Fitting a minibinder to a recombinase catalytic domain

A tyrosine stands out on the target's last helix, offering a broad ring for nonpolar side chains to lean on and a hydroxyl for hydrogen bonding. It belongs to a resolvase/invertase-type recombinase catalytic domain-containing protein from Rhodobacterales, paired here with a 92-residue minibinder. All structures and changes in binding described here are computed, not measured.

Target sequence: MIAALYLRSAVSDDDAIAEQRRLCTDYAEARGWRILDVIVDNGVGGIGVARGLTVLRDRIANGDAQAIIATDLARISRDPCHAHAFARFCRQHGADLCIVEHPIGLDTLLDLTDSVADYDKLYAERKNRL

Starting binder: SGEERRVKRQVEVMVRILKELLAEAQRKRRELIRAGEPSSEVVIWDLTAVIWLAKRYIEMLEREREVEVRKKLLAKARLLSRVIEEFIRKEV

Predicted structure:
């Protein structure tokens, strides 16, 4: 298993980045995973498209990494919809988003969000049967 | 039919429950934002996610009329209500 780490701090904070790196590295090492890359957005806000997330998308689309490790979902985006969309993107390309510190199952939140998307698709399909 | 009537009542009850939970989650989120502590970021994030979900499920439950789709939405709404209660109880 080949992993990439994603680390982000909204304000420039080397200590915050170092702690995230430690936690994500420990997570990968406990599983015997190899770390391909450590991608850092230090001093980058969690809304909009961060440069590091663009790099991650390229790694995932090319099949270079099968696991993306971050400490929590807020690292991916301050907008939960965007964070969930990123998790789905990973899965669509055979990769998993792995969260170190979140006590509530990511799977439960994604299931509830996916059910909204499923309903929206059903509703649109019923409208299009004109 | 009896099943359609029972499911309709279940939808009405669930919408009421979700509206009450939504209001409570919104109040807690506003309080945490007003306090401005950096340590609250993850809890604010969690509340933001379930507030969005609650609004969507209320809308879908109020809109949908087909019994079998209502039953599927109710199952997810019950799960969502438990998640919202858990997030509201989270300590900063």
């Amino acid at each position: 298993m080949i992993a990439a780490l994603y680390l982000r701090s909204a304000v420039s904070d080397d200590d915050a980045i170092a702690e995230q790196r430690r936690l994500c590295t420990d997570y990968a090492e406990a599983r015997g995973w190899r770390i391909l890359d450590v991608i850092v957005d230090n001093g980058v806000g969690g809304i909009g498209v961060a440069r590091g997330l663009t790099v991650l998308r390229d790694r995932i689309a090319n099949g270079d990494a099968q696991a993306i490790i971050a400490t929590d979902l807020a690292r991916i985006s301050r907008d939960p919809c965007h964070a969930h969309a990123f998790a789905r993107f990973c899965r669509q390309h055979g990769a998993d988003l792995c969260i170190v510190e979140h006590p509530i199952g990511l799977d439960t939140l994604l299931d509830l969000t996916d059910s909204v998307a499923d309903y929206d698709k059903l509703y649109a399909e019923r409208k299009n049967r004109l | 039919s009896g099943e359609e009537r029972r499911v309709k009542r279940q939808v009405e009850v669930m919408v009421r429950i979700l509206k009450e939970l939504l209001a409570e989650a919104q109040r807690k989120r506003r309080e945490l934002i007003r306090a401005g502590e950096p340590s609250s970021e993850v809890v604010i994030w969690d509340l933001t996610a379930v507030i969005w979900l609650a609004k969507r499920y209320i809308e879908m439950l109020e809109r949908e009329r087909e019994v079998e789709v209502r039953k599927k939405l109710l199952a997810k709404a019950r799960l969502l209500s438990r998640v919202i209660e858990e997030f509201i109880r989270k300590e900063v």

That tyrosine is target Y119, and the binder surrounds it with M60, E64, V69 and L73. In the middle of the site, the binder's second and third helices cover target L112 and V116. At the far end, binder W45 nestles among target L73, A74, R78, P80 and A83, near a target loop carrying H102, P103 and I104. Each variant is made from the baseline, meaning the best design so far, and compared with it.

Does A49->G + Y57->F strengthen binding to the target?

Prediction: No, binding stays about the same. On the binder's second helix, glycine gives up most of alanine's contact with target P80. Phenylalanine still rests on target V116 but lacks the hydroxyl that hydrogen bonds to the backbone of target L112. That bond appears dispensable, although small shifts elsewhere may compensate. Neither substitution is kept.

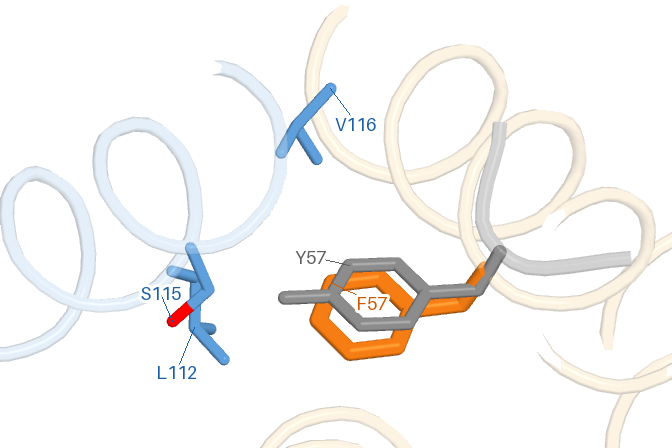
Y57->F beside target L112, S115 and V116, with the old side chain in gray, the new one in orange and target residues in blue. The close-ups each come from a single predicted structure, whose polar contacts are dashed; only those that persist from model to model count as bonds in the text.

Does K90->M sacrifice binding strength?

Prediction: No, strength is preserved. Near the end of the binder's third helix, lysine only grazes target H102 and P103. Methionine settles against P103, a reasonable nonpolar pairing, but it brings no clear benefit and lysine stays.

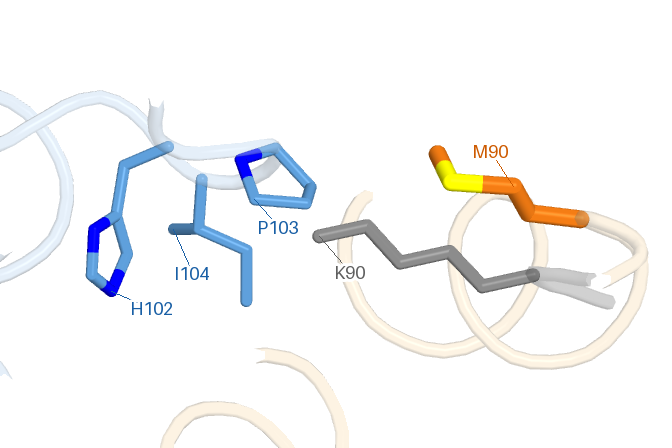
K90->M with target H102, P103 and I104.

How does the L73->Q + L80->G variant bind compared with the baseline?

Prediction: It binds far more weakly. In the baseline, these third-helix leucines lie against target Y119 and L112, respectively. The variant cannot be placed reliably on the target, so its contacts are unknown. Losing both nonpolar side chains probably undermines this face, and glycine may also loosen the helix, but the effects cannot be separated. Both leucines stay.

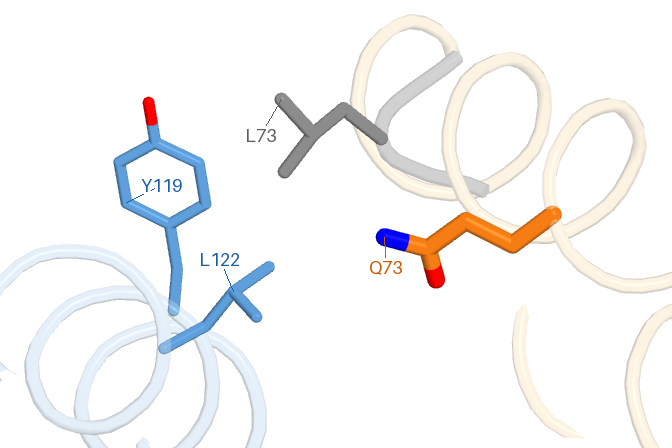
Binder L73->Q near target Y119 and L122, with the variant overlaid on the earlier design's pose.

Does T48->D tighten binding?

Prediction: No, binding is essentially unchanged. Threonine on the binder's second helix touches target P80, whereas aspartate finds no lasting partner. This contact seems to contribute little, and the baseline stands.

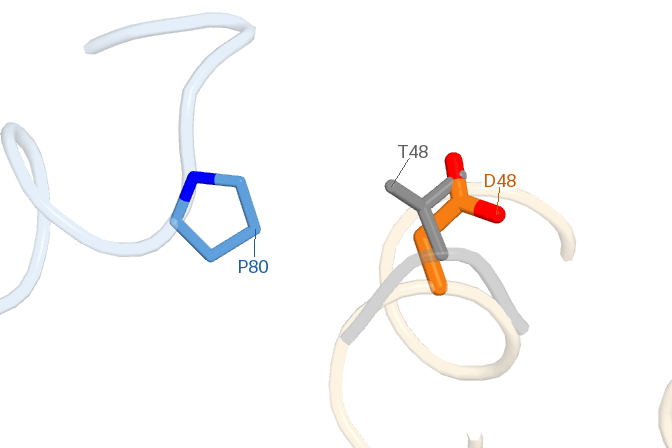
T48->D next to target P80.

Does R63->V cost any binding strength?

Prediction: No, strength holds. At the end of the binder's second helix, both arginine and valine lean on target Y123. The position apparently needs neither a long side chain nor a positive charge. With nothing gained, arginine remains.

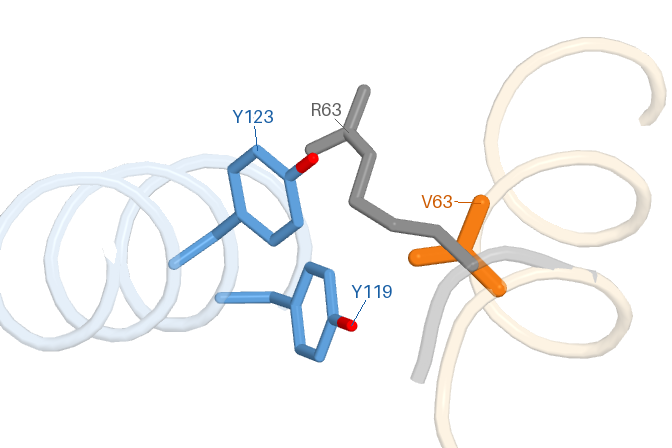
R63->V with target Y119 and Y123.

How does F87->R compare with the baseline?

Prediction: It binds about as well. Phenylalanine on the binder's third helix contacts target I104 and L109, while arginine contacts target P103 and I104. The hydrocarbon portion of arginine may stand in for part of the ring. The substitution is not adopted.

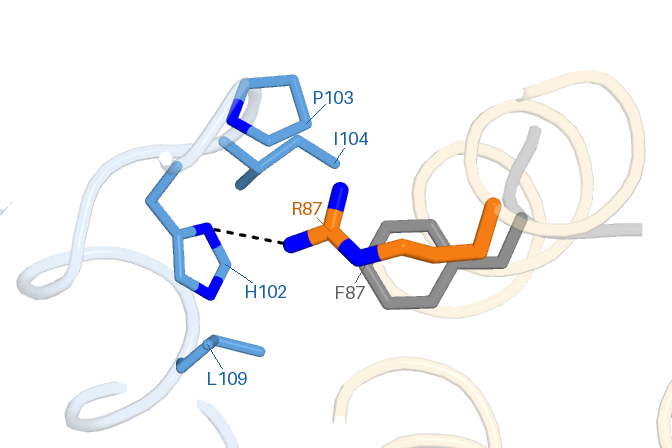
F87->R among target H102, P103, I104 and L109.

Does V42->A + Y57->Q strengthen binding?

Prediction: No, binding stays much the same. On the binder's second helix, alanine still reaches target D72. Glutamine loses tyrosine's hydrogen bond to the target L112 backbone and its contact with target V116, and only brushes target L112 and S115. Binder F87 meanwhile picks up target P103. Even the ring at binder position 57 seems optional in this setting, though the pair is not kept.

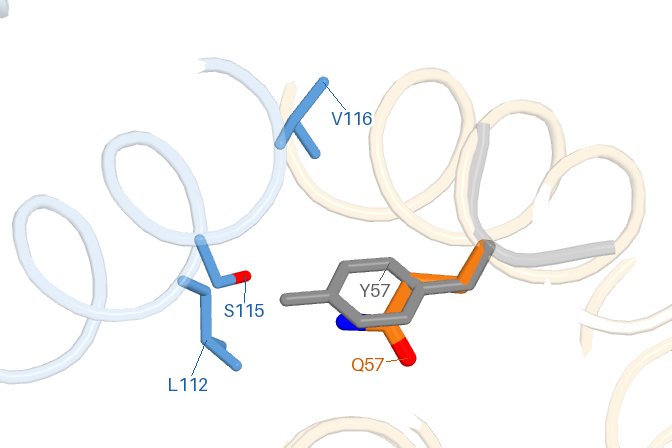
Y57->Q beside target L112, S115 and V116.

Does M60->Q + F87->Y sacrifice binding strength?

Prediction: No, strength is maintained. Glutamine on the binder's second helix stays against target Y119 and trades nonpolar contact with target V116 for hydrogen bonds to that residue's backbone and to target D120. Tyrosine keeps phenylalanine's contacts and adds a hydrogen bond to the target I104 backbone. Other contacts come and go.

New hydrogen bonds may do little more than repay the cost of taking polar groups out of water, which could explain the tie. The baseline is unchanged.

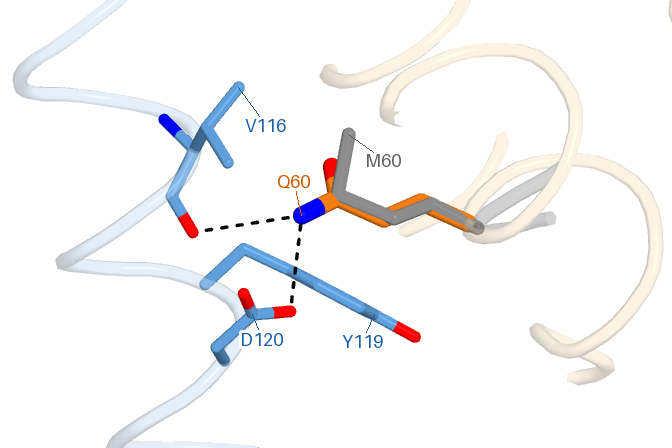
M60->Q with target V116, Y119 and D120.

How does the V50->L variant bind relative to the baseline?

Prediction: It binds more tightly. Valine on the binder's second helix makes no consistent contact with the target, but the longer leucine reaches target I104. Binder D46 also comes to rest on I104, and binder F87 on target P103. The likely benefit is better burial of this nonpolar stretch of loop, perhaps helped by leucine's greater preference for helices. V50->L joins the baseline.

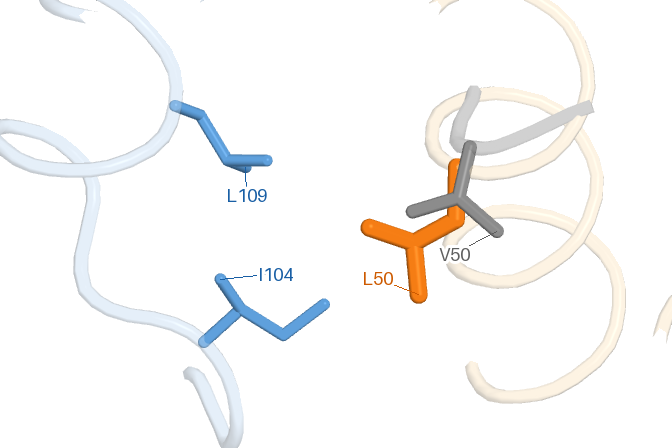
V50->L near target I104 and L109.

Does V69->T improve binding?

Prediction: No, binding stays about level. Valine, early in the binder's third helix, touches target Y119 and L122. The similarly shaped threonine keeps Y119, loses L122 and hydrogen bonds to target R126, while binder W52 loses touch with target C81. Gains and losses seem to balance, and valine stays.

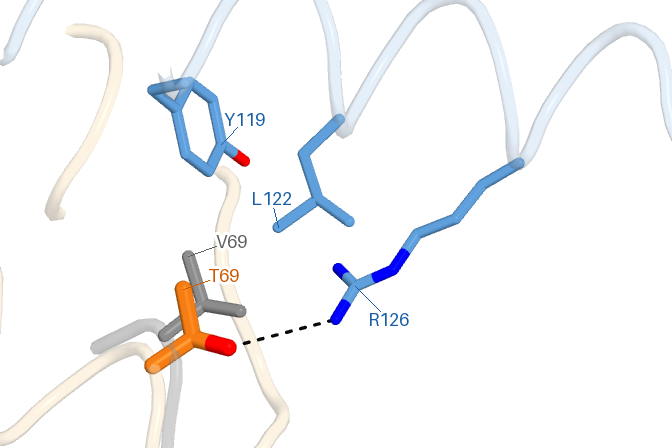
V69->T with target Y119, L122 and R126.

Does M60->E + E64->Q give up binding strength?

Prediction: Yes, strength is lost. Binder E64, in the loop between the second and third helices, normally rests on and hydrogen bonds to target Y119 and forms a salt bridge with target R126. Glutamine holds none of these. Glutamate at binder position 60 keeps target V116 but loses Y119, and binder R56 loses its salt bridge to target D120.

Removing a charge that suits target R126 and adding one near the acidic target D120 could both hurt. Neither substitution is tested alone, and the pair is dropped.

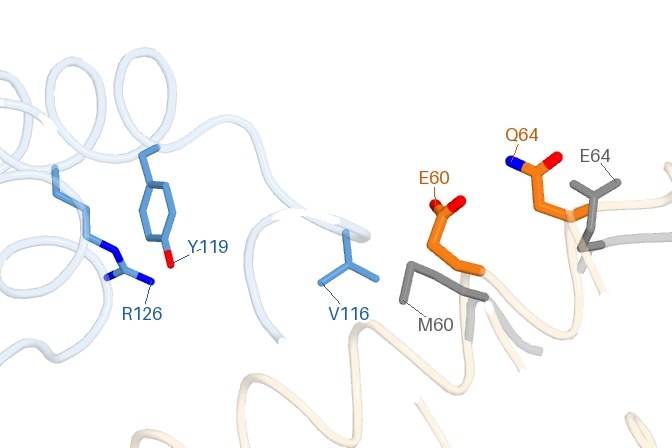
M60->E + E64->Q beside target V116, Y119 and R126.

How does Y57->L + E64->D fare against the baseline?

Prediction: It binds more weakly. Leucine loses tyrosine's contacts with target L112 and V116, while aspartate preserves glutamate's interactions with target Y119 and R126. Binder V69 also slips off target L122.

The contacts do not settle the cause, since the earlier variant with Y57->Q loses similar interactions without a predicted penalty. The shorter aspartate might strain the binder's loop, or leucine might fit poorly. Neither is kept.

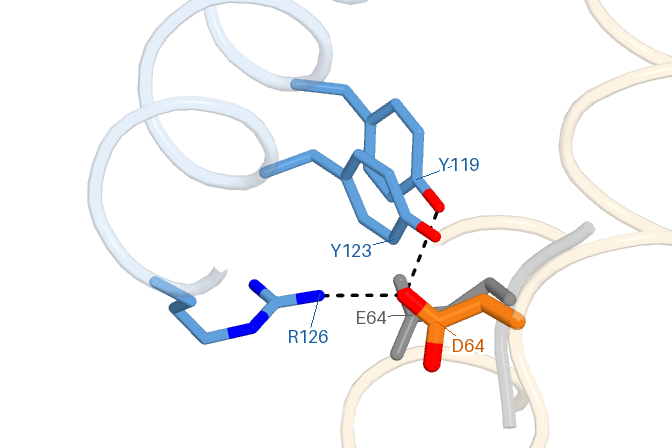
E64->D with target Y119, Y123 and R126.

Does F87->L strengthen binding?

Prediction: No, binding is about the same. Leucine only skims target P103 and I104, which the baseline's ring lies against, while binder W45 and D46 gain contacts with target H102. Together with the arginine and tyrosine variants, this suggests a forgiving position. Phenylalanine remains.

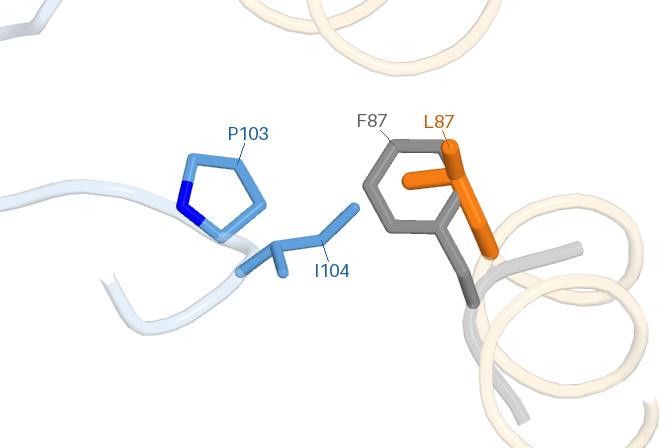
F87->L next to target P103 and I104.

Does K76->L sacrifice binding strength?

Prediction: Yes, strength drops. Lysine on the binder's third helix forms a salt bridge with target D111 and touches target S115. Leucine keeps S115 and adds target L112, but cannot pair with the acid. The charge pair is apparently worth more than the extra nonpolar contact, so lysine stays.

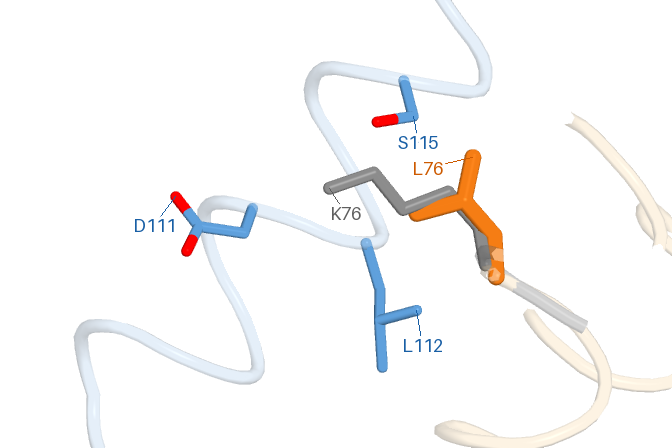
K76->L among target D111, L112 and S115.

How does the L53->W variant bind compared with the baseline?

Prediction: It binds far more weakly. Leucine on the binder's second helix meets target L112 at the center of the interface. Tryptophan touches target H84 and L109 as well, but a longer reach need not mean a better fit. Its bulky rings probably crowd a space that suits leucine, and the substitution is discarded.

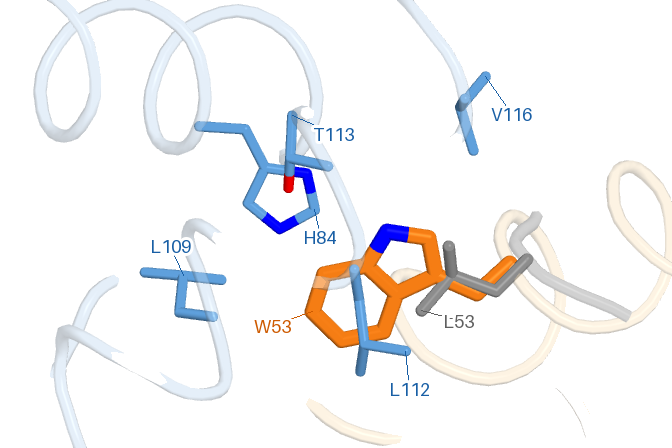
L53->W with target H84, L109, L112, T113 and V116.

Does A25->L + D46->H strengthen binding?

Prediction: Yes, by a large margin. On the binder's second helix, aspartate touches target I104, whereas histidine lies against both P103 and I104. Nearby, binder E41 gains contact with target A74, binder V42 with target P103, and binder W45 with target H84. A largely neutral ring plausibly suits this nonpolar patch better than a carboxylate does.

Position 25, on the binder's first helix, has no stable target contact before or after. Leucine there could still help the fold, so histidine cannot take sole credit. Both substitutions join the baseline.

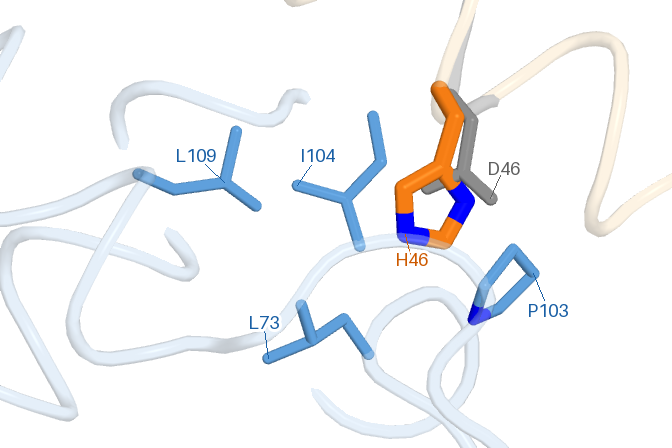
D46->H near target L73, P103, I104 and L109.

Does L79->M cost binding strength?

Prediction: No, strength is preserved. Leucine and methionine both rest on target L112 from the binder's third helix. Their similar size and nonpolar character seem to make them interchangeable here, and leucine is retained.

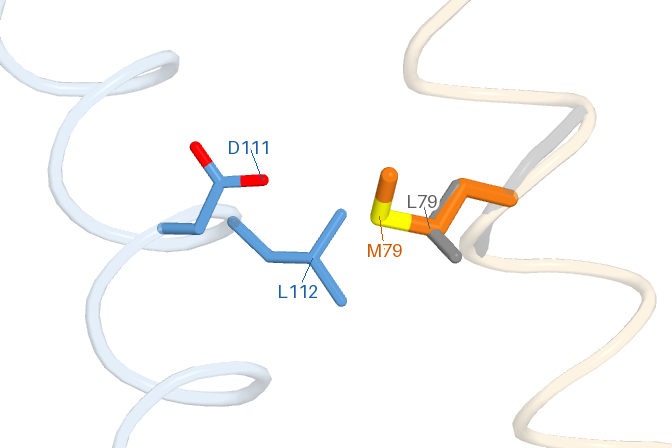
L79->M beside target D111 and L112.

How does V69->I compare with the baseline?

Prediction: It binds much as the baseline does. Isoleucine touches target Y119 and L122, just as valine does. The added carbon seems to fit without finding a new partner, so the baseline stands.

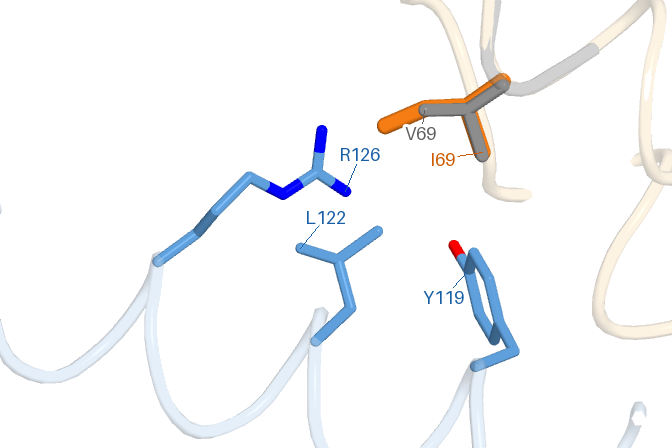
V69->I with target Y119, L122 and R126.

Does L53->H tighten binding?

Prediction: No, binding gets weaker. In this baseline, leucine sits against target L112 and T113. Histidine keeps L112 and hydrogen bonds to the backbone and side chain of T113, while binder W45 loses target H84. Those bonds apparently fail to make up for putting a polar ring in a largely nonpolar spot. As with tryptophan, a rigid ring seems a poorer fit than leucine, which stays.

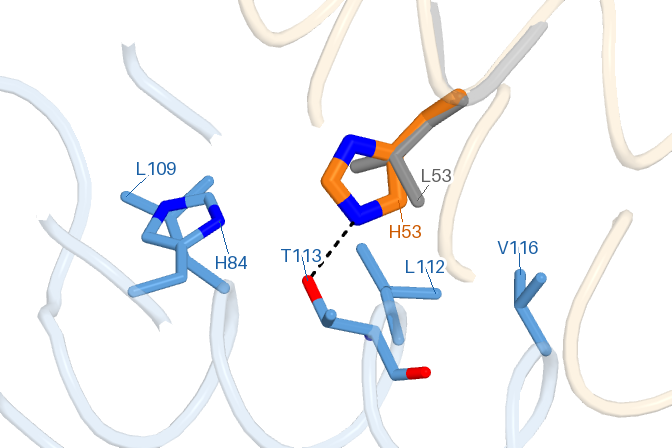
L53->H among target H84, L109, L112, T113 and V116.

The best design overall carries A25->L + D46->H + V50->L. It is predicted to bind far better than the starting binder, and its interface is modelled with confidence.

Final binder: SGEERRVKRQVEVMVRILKELLAELQRKRRELIRAGEPSSEVVIWHLTALIWLAKRYIEMLEREREVEVRKKLLAKARLLSRVIEEFIRKEV

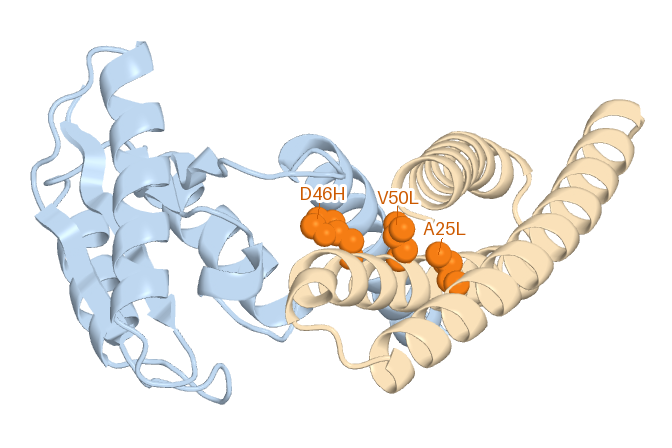
The final complex, with the target in pale blue, the binder in pale orange and the side chains changed by A25->L + D46->H + V50->L as orange spheres.

What the predictions favor for this target is a well-fitted nonpolar center with matched charges beside it. Binder position 53 does best with leucine against target L112 and T113. Binder L73 and L80, facing target Y119 and L112, are worth keeping as a pair. Around target P103 and I104, the predictions favor leucine at binder position 50 and histidine at 46, the latter tested only alongside leucine at 25. Binder W45, W52 and R56 also form part of the modelled interface, though no variant tests them.

Among the charges, the predictions favor lysine at binder position 76 opposite target D111. Glutamate at binder position 64 is the safest choice opposite target Y119 and R126, although that evidence comes from paired substitutions. Binder positions 48, 63, 69, 79, 87 and 90 tolerate the replacements tried, with no predicted gain.

The changes to avoid, on these predictions, are bulky or polar rings at binder position 53, stripping the leucines from 73 and 80 together, trading the charge at 76 for a nonpolar side chain, and moving the acid from 64 to 60. Extra contacts alone are a poor guide, since the predicted gains come with side chains that cover the target's P103 and I104 while leaving the central leucines and the salt bridges in place.